Mutations in a minibinder against a DUF4468 domain-containing protein

The target was a DUF4468 domain-containing protein from Bacteroidota.

Target sequence: MKKAIVILSLILTAGLGNLSAQDTKMSKDKKVMMMPNLSNWPEASRMAVKEITGKYGKADAVTKDELIWMNKGIWKKICINKKETKHSFPIEHTDMMQTTISYKVPVDMMDELGKFDGSVTFDRTQGTMSARCDQEGNNFLALNLAHDIITGKKSVEQARTAYGDIVKEKMNGANPVYMQKLTFSTQENAADPDTNTTGLTKEDVMKGIKKSEAK

Starting binder sequence: MTLEDIKEQIENGEDLDDVMYDFFMVLNDDGMSEEDQDYFQYVFQEAMEIDDEEELIQLMQDVLQYFIGRDLEYAIVFLIILALYIDENE

Modelled complex:
């Protein structure tokens, strides 16, 4: 039914305030998603949104402070924040774009990743690794070097040096493969539910629930 | 992306969720104030909750009046998208 477009056409042809109402009902139960309003966002955050929108299209979720894309290419999640986070490695800049892959970070390598880059994060039980920088290419670089550390191809010191060298190559007009894509495959079934070492059982929990409910 | 691209998307019958999203991105790219972008968002939400034709007429007229003498073309394009959106979601 084209009732609203007919109404608008009448308004536009008859001029403002010169339209008789027709007896039509509109549904009241529809909710609209929030549309992006980036007017007060820092330029770096707006540029990040423009980059990701140009490559992956419309955000799947929008808030006043955050745009989110889910399952775009190799990314499990892309999140761009209004607020910038200062970050001095490899050179002073701000982070606002977090990209997440399915990846199992070995427990023994978690300290090494922290020493490598504070904007590289992980969630063991969900099986994810993320980088947070300002451009997709820099996020690829961080994750590729994190993978090199995890697989023993580079030490933390070697990875931090390579990070700076590759950024310098990019600034000099090169197109380094480490900034174009992941050089490794993401992992399926990366989740790690851990192990029950406590000896607690579901029966123990159910006994506690029954005691609480009886009070 | 430009306002003329939005008009072309409308003419081509593209998905109205995508057209409305792209319209708001055009507002941002063209430097529309936060207040006026928030007003468009408010109107979008209000229009989808209106059950009464007289209220819808008043809402559309209010939008045109608000932008008369400035950015009126944006208001007209917005109302076209909105009207199509309302009609498709009945």
């Amino acid at each position: 039914m084209k009732k609203a477009i007919v109404i608008l056409s009448l308004i536009l042809t008859a001029g403002l305030g010169n339209l008789s109402a027709q007896d039509t009902k509109m549904s009241k139960d529809k909710k609209v998603m929030m549309m992006p309003n980036l007017s007060n966002w820092p330029e770096a955050s707006r540029m990040a949104v423009k980059e990701i929108t140009g490559k992956y299209g419309k955000a799947d979720a929008v808030t006043k402070d955050e745009l989110i894309w889910m399952n775009k290419g190799i990314w499990k999640k892309i999140c761009i924040n209004k607020k910038e986070t200062k970050h001095s490695f490899p050179i002073e800049h701000t982070d606002m774009m977090q990209t997440t892959i399915s990846y199992k970070v070995p427990v023994d390598m978690m300290d090494e990743l922290g020493k490598f880059d504070g904007s590289v994060t992980f969630d063991r039980t969900q099986g994810t690794m993320s980088a947070r920088c300002d451009q997709e290419g820099n996020n690829f670089l961080a994750l590729n070097l994190a993978h090199d550390i995890i697989t023993g191809k580079k030490s933390v010191e070697q990875a931090r040096t390579a990070y700076g060298d590759i950024v310098k190559e990019k600034m000099n007009g090169a197109n380094p493969v480490y900034m174009q894509k992941l050089t490794f495959s993401t992992q399926e079934n990366a989740a790690d539910p851990d192990t029950n070492t406590t000896g607690l059982t579901k029966e123990d929990v159910m006994k506690g629930i029954k005691k609480s409910e009886a009070k | 992306m430009t306002l003329e691209d939005i008009k072309e998307q409308i003419e081509n019958g593209e998905d109205l969720d995508d057209v409305m999203y792209d319209f708001f991105m055009v507002l941002n790219d063209d430097g529309m104030s936060e207040e006026d972008q928030d007003y468009f968002q408010y109107v979008f939400q209000e229009a989808m909750e209106i059950d009464d034709e007289e209220e819808l007429i008043q809402l559309m007229q209010d939008v045109l009046q608000y932008f008369i003498g400035r950015d009126l073309e944006y208001a007209i394009v917005f109302l076209i998208i909105l009207a199509l959106y309302i009609d498709e979601n009945e």

All structures and outcomes described here were predicted, and none came from measurement.

The starting binder served as the first template, and mutating its Asp18 to Glu left the ranking about the same. In helix 2, Asp18 had formed a salt bridge with target Lys58, whereas the longer glutamate simply rested against that lysine. The mutation was not kept.

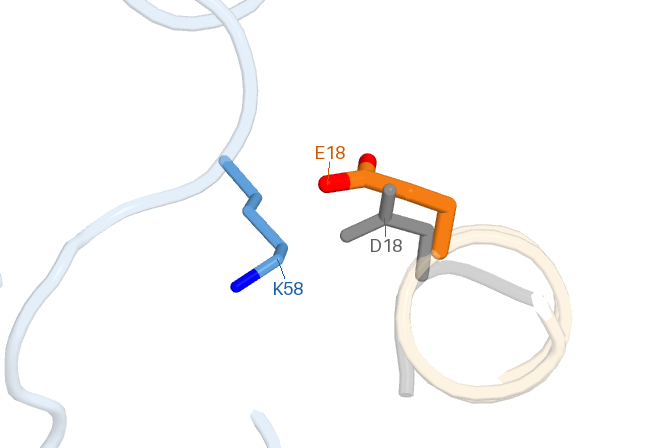
Binder Asp18 to Glu beside target Lys58, with the old side chain in gray, the new one in orange and the target residue in blue. In every panel, a dashed line is a polar contact in that particular model; the discussion ignores those that don't recur across predictions.

A variant combining Tyr21 to Arg in helix 2 with Gln37 to Leu in helix 3 ranked far worse. Tyr21 had lain against target Met35, Pro36 and Lys58 and hydrogen-bonded to the Ala59 backbone, while Gln37 had touched target Asn37. The variant could not be placed reliably on the target. Losing the aromatic ring was a plausible cause, but the two mutations were not separated.

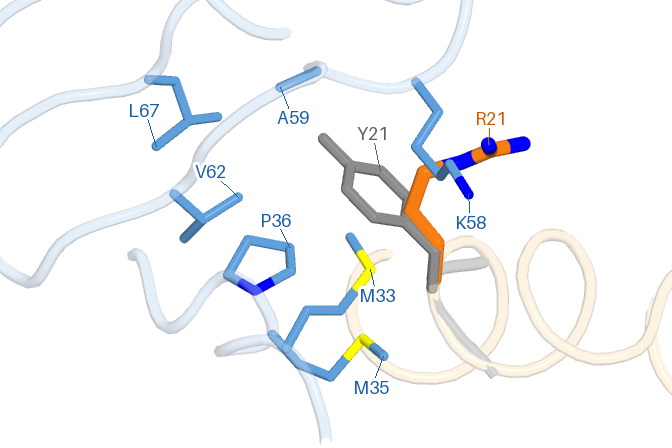
Tyr21 to Arg, overlaid on the template's pose, near target Met35, Pro36, Lys58 and Ala59.

With the loop residue Met32 changed to Asp, the binder was predicted to bind more weakly. Both side chains only grazed target Ser39. Elsewhere, binder Asp29 gained a salt bridge to target Lys50, and binder Asp38 lost one to target Lys64. These contacts did not clearly explain the decline.

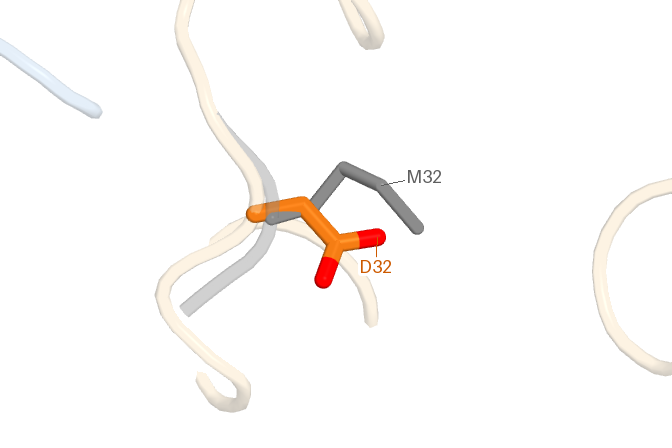
Met32 to Asp, with no target residue close enough to be drawn.

Gln41 to Asn, in helix 3, ranked better and gave the new template. The shorter amide kept the hydrogen bond to the backbone of target Met35 and now leaned on Met35 instead of Met34. Binder Tyr21 also gained a hydrogen bond to target Thr53, and binder Asp17 reached target Lys58. A shorter link to the same backbone may have let the neighboring helix settle more favorably.

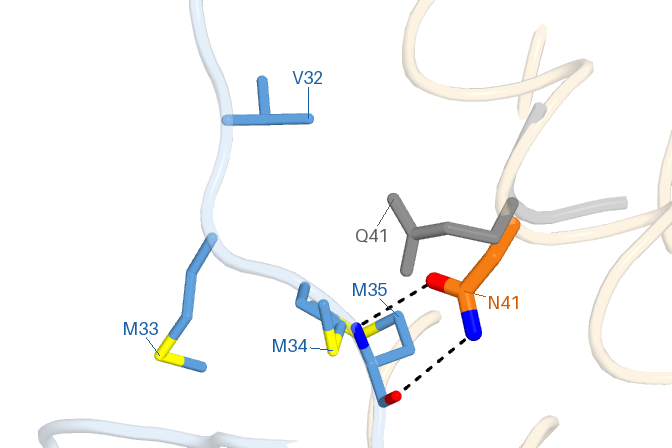
Gln41 to Asn beside target Val32, Met33, Met34 and Met35.

Asn28 to Phe and Asp51 to Tyr together were predicted to bind far more weakly. In helix 2, Asn28 had hydrogen-bonded to the backbone of target Pro36, Leu38 and Ser39. Phenylalanine touched target Leu38 and Arg46, but its ring could not supply those bonds. In the loop, Tyr51 gave up the contact with target Lys28 and only brushed Met1. Either mutation could have caused the drop.

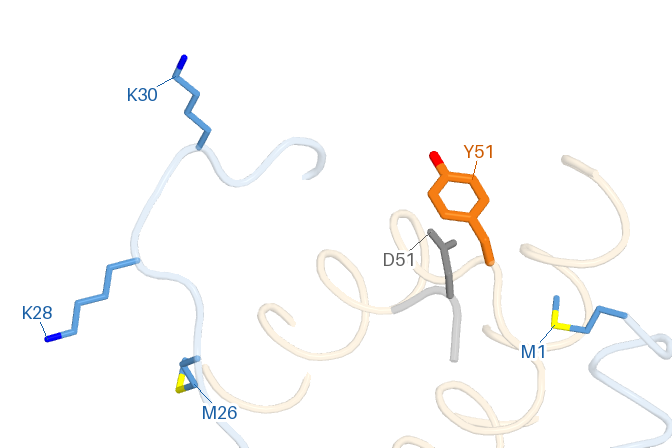
Asp51 to Tyr among target Met1, Met26, Lys28 and Lys30.

Near the binder's C terminus, Tyr85 to Leu with Glu90 to Asp made no appreciable difference to the ranking. Leucine lost the tyrosine's contact with target Val32, and position 90 went from no lasting contact to a faint one with target Ser27. Neither side chain appeared essential, and the template stayed.

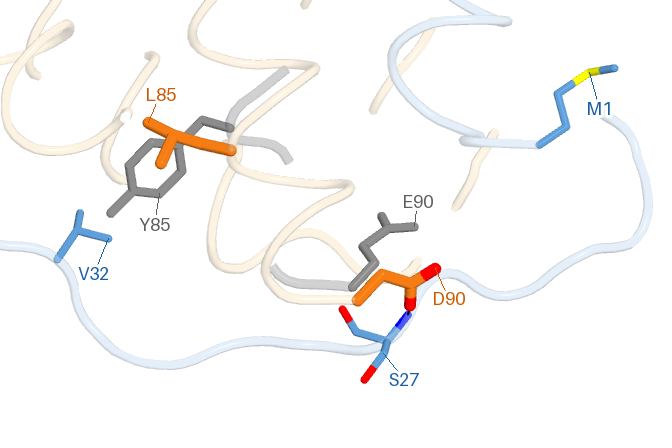
Tyr85 to Leu and Glu90 to Asp, with target Met1, Ser27 and Val32.

The variant carrying Phe24 to Asp and Met25 to Ile, both in helix 2, ranked far worse. Phe24 had covered target Met35 and Pro36, and Met25 had reached target Leu38, Val49 and Lys50. No dependable binding arrangement emerged for the variant. Burying a carboxylate against nonpolar side chains is costly, which made Asp24 a likely contributor, though the branched isoleucine may also have mattered.

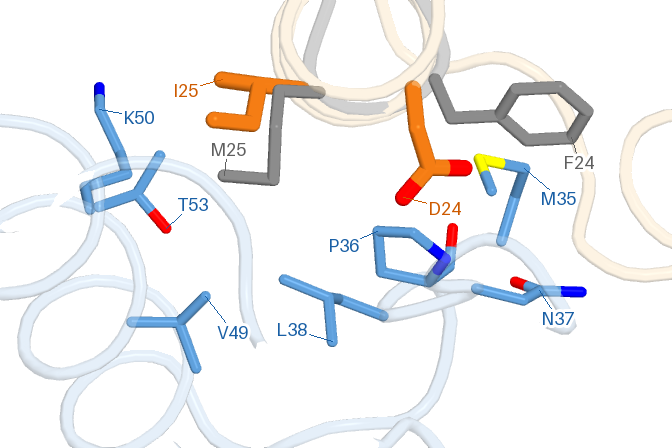
Phe24 to Asp and Met25 to Ile, overlaid on the template's pose, near target Met35, Pro36, Leu38, Val49 and Lys50.

Mutating Tyr21 to Trp gave a binder predicted to bind more weakly. The larger ring kept the contacts with target Pro36, Thr53, Lys58 and Ala59 and added Met33 and Val62. However, it lacked the tyrosine's hydrogen bonds to Thr53 and the Ala59 backbone. The extra nonpolar contact apparently did not make up for the lost polar anchoring.

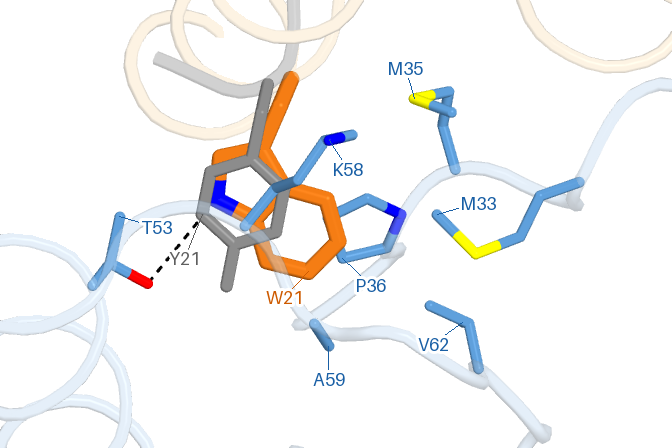
Tyr21 to Trp among target Met33, Pro36, Thr53, Lys58, Ala59 and Val62.

In helix 4, Met60 to Phe ranked level with the template. Methionine had touched Leu8 and Ile11 on the target's N-terminal helix, and phenylalanine extended this to Ala4 and Ile7. That hydrophobic face seemed to accept a ring without rewarding it, and Met60 was retained.

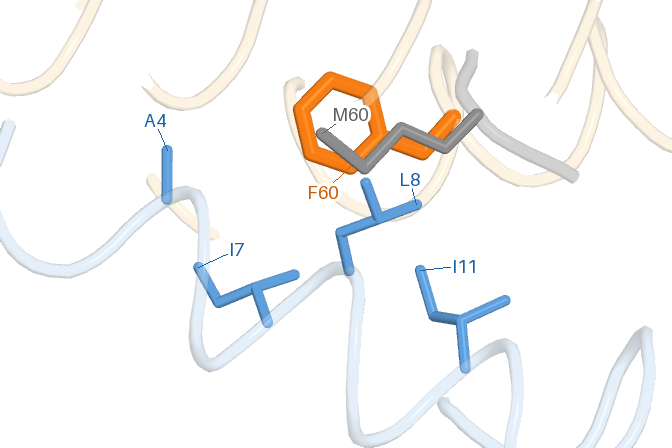
Met60 to Phe against target Ala4, Ile7, Leu8 and Ile11.

After Ile76 to Leu in helix 5, predicted binding was essentially unchanged. Isoleucine had sat against target Leu12, which its isomer scarcely reached. This suggested that the contact contributed little, and the mutation was not carried forward.

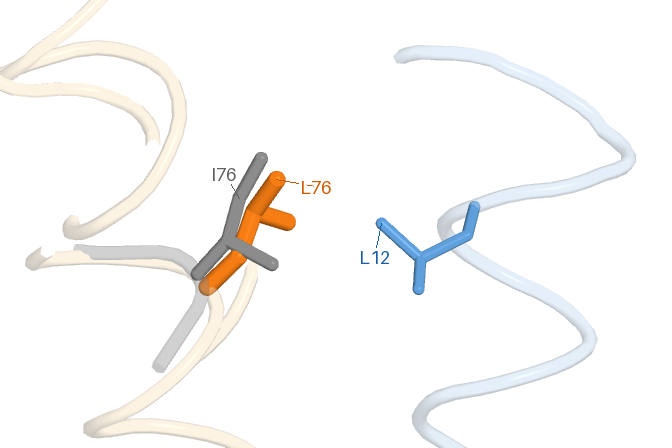
Ile76 to Leu beside target Leu12.

Pairing Asp51 to Arg with Leu64 to Ile also left the ranking about where it was. Arg51 exchanged the loop's contact with target Lys28 for one with Met26 and formed a salt bridge with target Asp29. In helix 4, Leu64 had rested on target Leu12, while Ile64 only skimmed Ile11, Leu12 and Leu16. The effects may have cancelled or both been small, and neither mutation was kept.

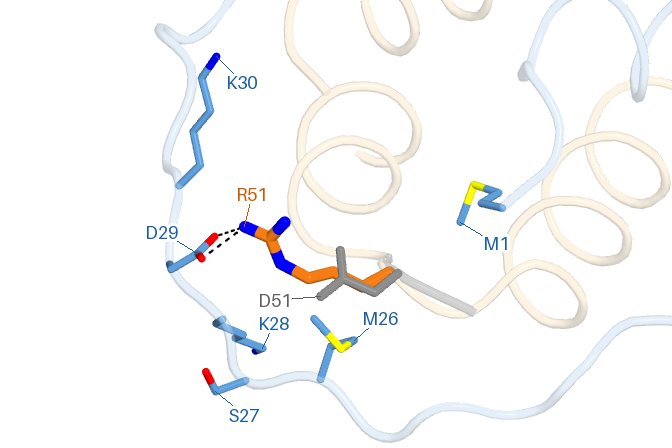
Asp51 to Arg near target Met26, Ser27, Lys28, Asp29 and Lys30.

With Phe24 to Asp and Ile57 to Phe, the binder was predicted to bind far more weakly. The template had placed Phe24 on target Met35 and Pro36, and Ile57 of helix 4 on target Leu19. The variant's position was too uncertain to assign contacts. Both variants containing Asp24 had now behaved this way, which pointed to that mutation without isolating it.

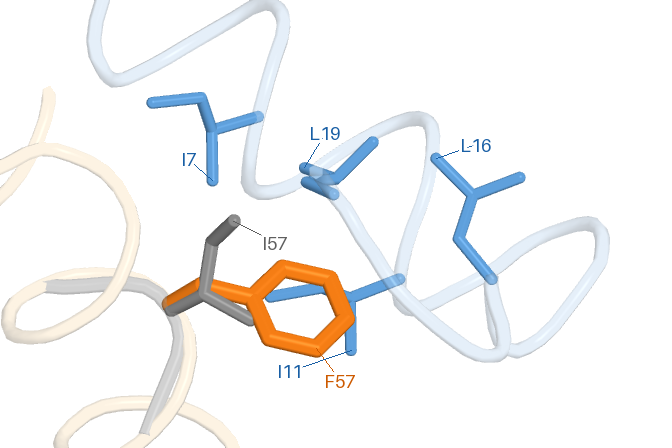
Ile57 to Phe, overlaid on the template's pose, near target Ile7, Ile11, Leu16 and Leu19.

Asn28 to Ser together with Gln65 to Arg ranked better, and both entered the template. Serine kept the contact with target Leu38 and the hydrogen bond to its backbone, but not the bonds to Pro36 and Ser39. In helix 4, where Gln65 had no regular partner, the longer arginine hydrogen-bonded to the backbone of target Leu16. The gain could have come from that new bond, from a better fit of the small serine, or from both.

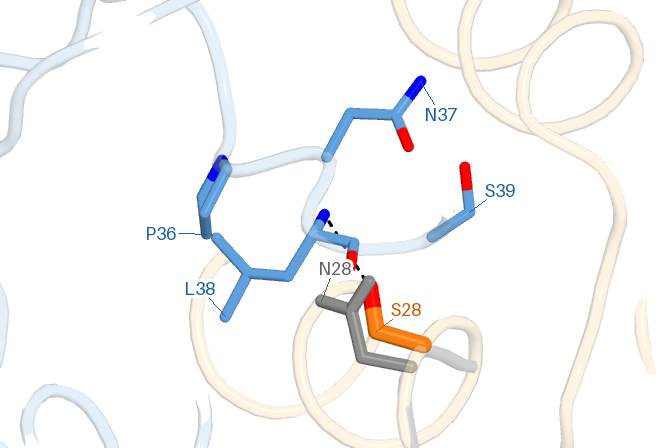
Asn28 to Ser beside target Pro36, Asn37, Leu38 and Ser39.

Changing Leu79 to Ala in helix 5 made the design rank worse. Leucine had met target Leu8, whereas alanine held no stable contact. The binder also shifted on the target, and its Tyr21 lost target Thr53. The leucine's bulk probably helped to hold the overall arrangement in place.

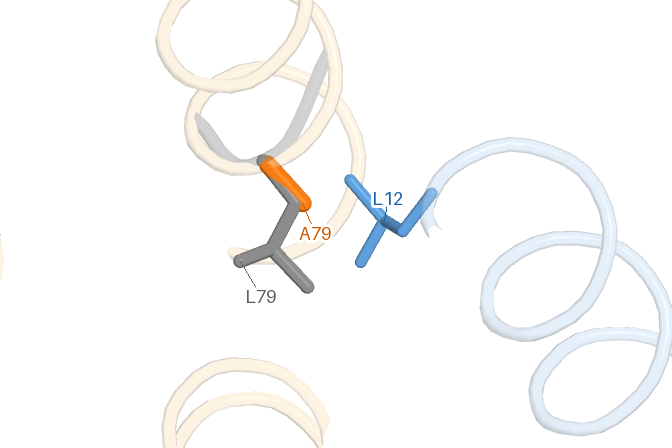
Leu79 to Ala, with the template overlaid on the variant's pose and target Leu12 drawn.

A variant with Asn41 to Leu and Met48 to Gln, both in helix 3, was predicted to bind far more weakly. Leu41 touched target Met33 and Met35 but could not hydrogen-bond to the Met35 backbone. The polar Gln48 lost the methionine's contact with target Val32, and the binder moved from its earlier position. Each mutation removed an interaction with the same target loop, so both may have contributed.

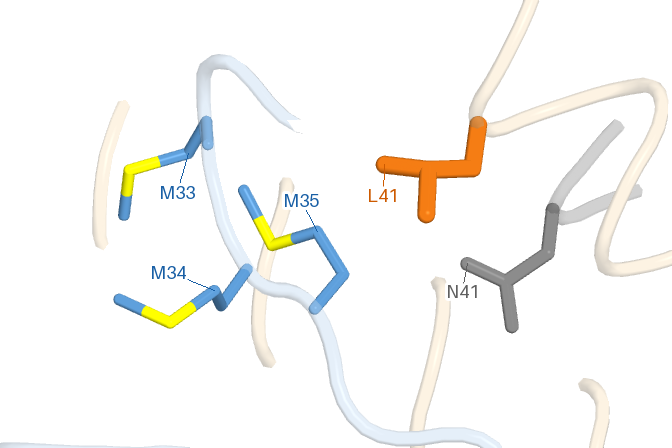
Asn41 to Leu beside target Met33, Met34 and Met35.

Tyr21 to Trp, repeated on the template that now held Ser28 and Arg65, again ranked worse. As before, tryptophan added target Met33 and Val62 to its contacts and lost the hydrogen bonds to Thr53 and the Ala59 backbone. The preference for tyrosine thus held in both backgrounds.

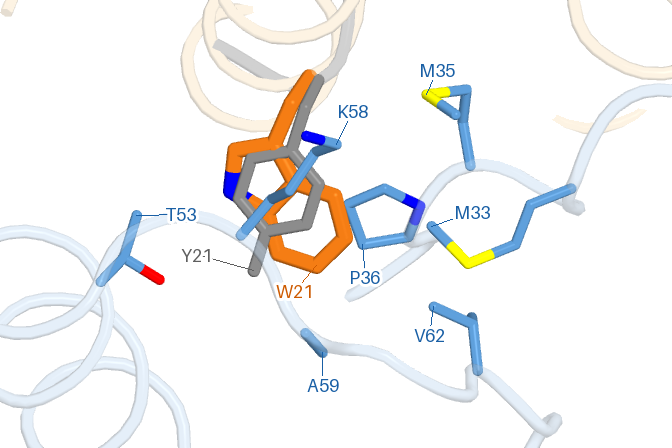
Tyr21 to Trp with target Met33, Pro36, Thr53, Lys58, Ala59 and Val62.

The binder with Asp22 to Asn in helix 2 and Phe40 to Leu in helix 3 was predicted to bind more tightly and became the template. Position 22 made only glancing contact with target Thr53 before and after, and neither residue at position 40 engaged the target consistently. The contacts did not explain the gain. Removing a negative charge or altering the binder's own packing might have helped indirectly.

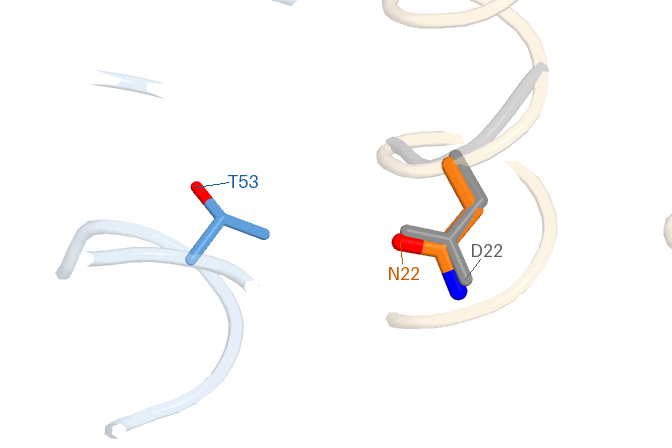
Asp22 to Asn near target Thr53.

Combining Tyr21 to Trp with Val43 to Ala gave a variant that ranked worse. Position 43, in helix 3, had no persistent target contact in either form. This time tryptophan kept a hydrogen bond to target Thr53 while adding Met33, Val62 and Leu67, and binder Asp18 lost its salt bridge to target Lys58. The bond to the target's Ala59 backbone was missing in every Trp21 variant, making it the more consistent explanation, although Ala43 may have contributed here.

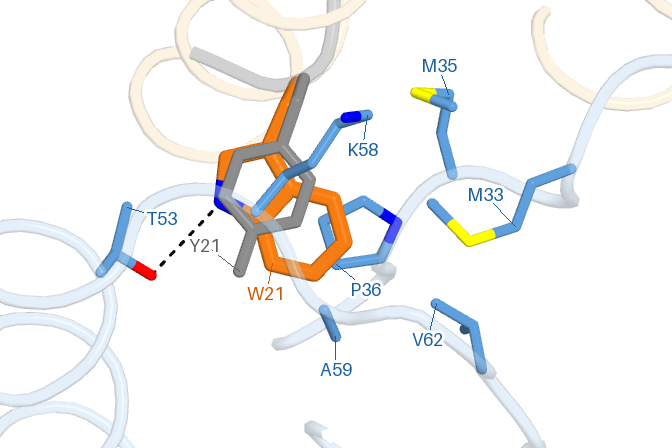
Tyr21 to Trp near target Met33, Pro36, Thr53, Lys58, Ala59 and Val62.

The best design overall carried Asp22 to Asn, Asn28 to Ser, Phe40 to Leu, Gln41 to Asn and Gln65 to Arg. It ranked far better than the starting binder, and its interface was predicted with confidence.

Final binder sequence: MTLEDIKEQIENGEDLDDVMYNFFMVLSDDGMSEEDQDYLNYVFQEAMEIDDEEELIQLMQDVLRYFIGRDLEYAIVFLIILALYIDENE

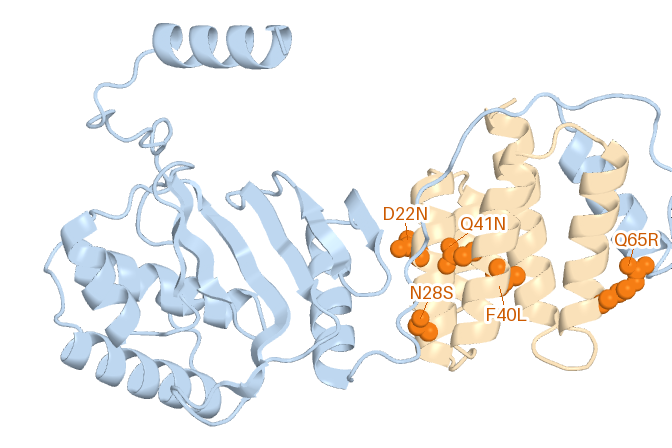
The final complex, with the target in pale blue, the binder in pale orange and the side chains that differ from the start as orange spheres.

The predictions favored a binder that combined nonpolar contact with hydrogen bonds to the target's backbone, especially along the target loop from Val32 to Asn40. Binder Met20, Phe24, Met25, Phe44 and Met48 covered that loop's Val32, Met35, Pro36 and Leu38. Short polar side chains suited the positions facing its backbone: asparagine at 41 and, as part of a paired change, serine at 28. At binder position 21, tyrosine did best, offering both a ring and hydrogen bonds to target Thr53 and Ala59. Nearby, binder Asp18 and Asp29 paired with target Lys58 and Lys50.

The target's hydrophobic N-terminal helix was met by nonpolar residues of binder helices 4 and 5, including Ile57, Met60, Leu64, Leu79 and Ile80, while binder Asp87 hydrogen-bonded to the backbone at its start. Binder Asn22, Leu40 and Arg65 arrived in favorable pairs but had no firm target contact in the final model, so their individual roles remained open.

The predictions disfavored tryptophan at binder position 21, aspartate at 32 and alanine at 79. On the evidence of paired mutations only, they also argued against a charge at 21 or 24, nonpolar residues at 28 or 41, and a polar one at 48. Larger rings at 21 and 60 touched more of the target without ranking better, so preserving backbone hydrogen bonds and existing hydrophobic contacts appeared more useful than adding bulk.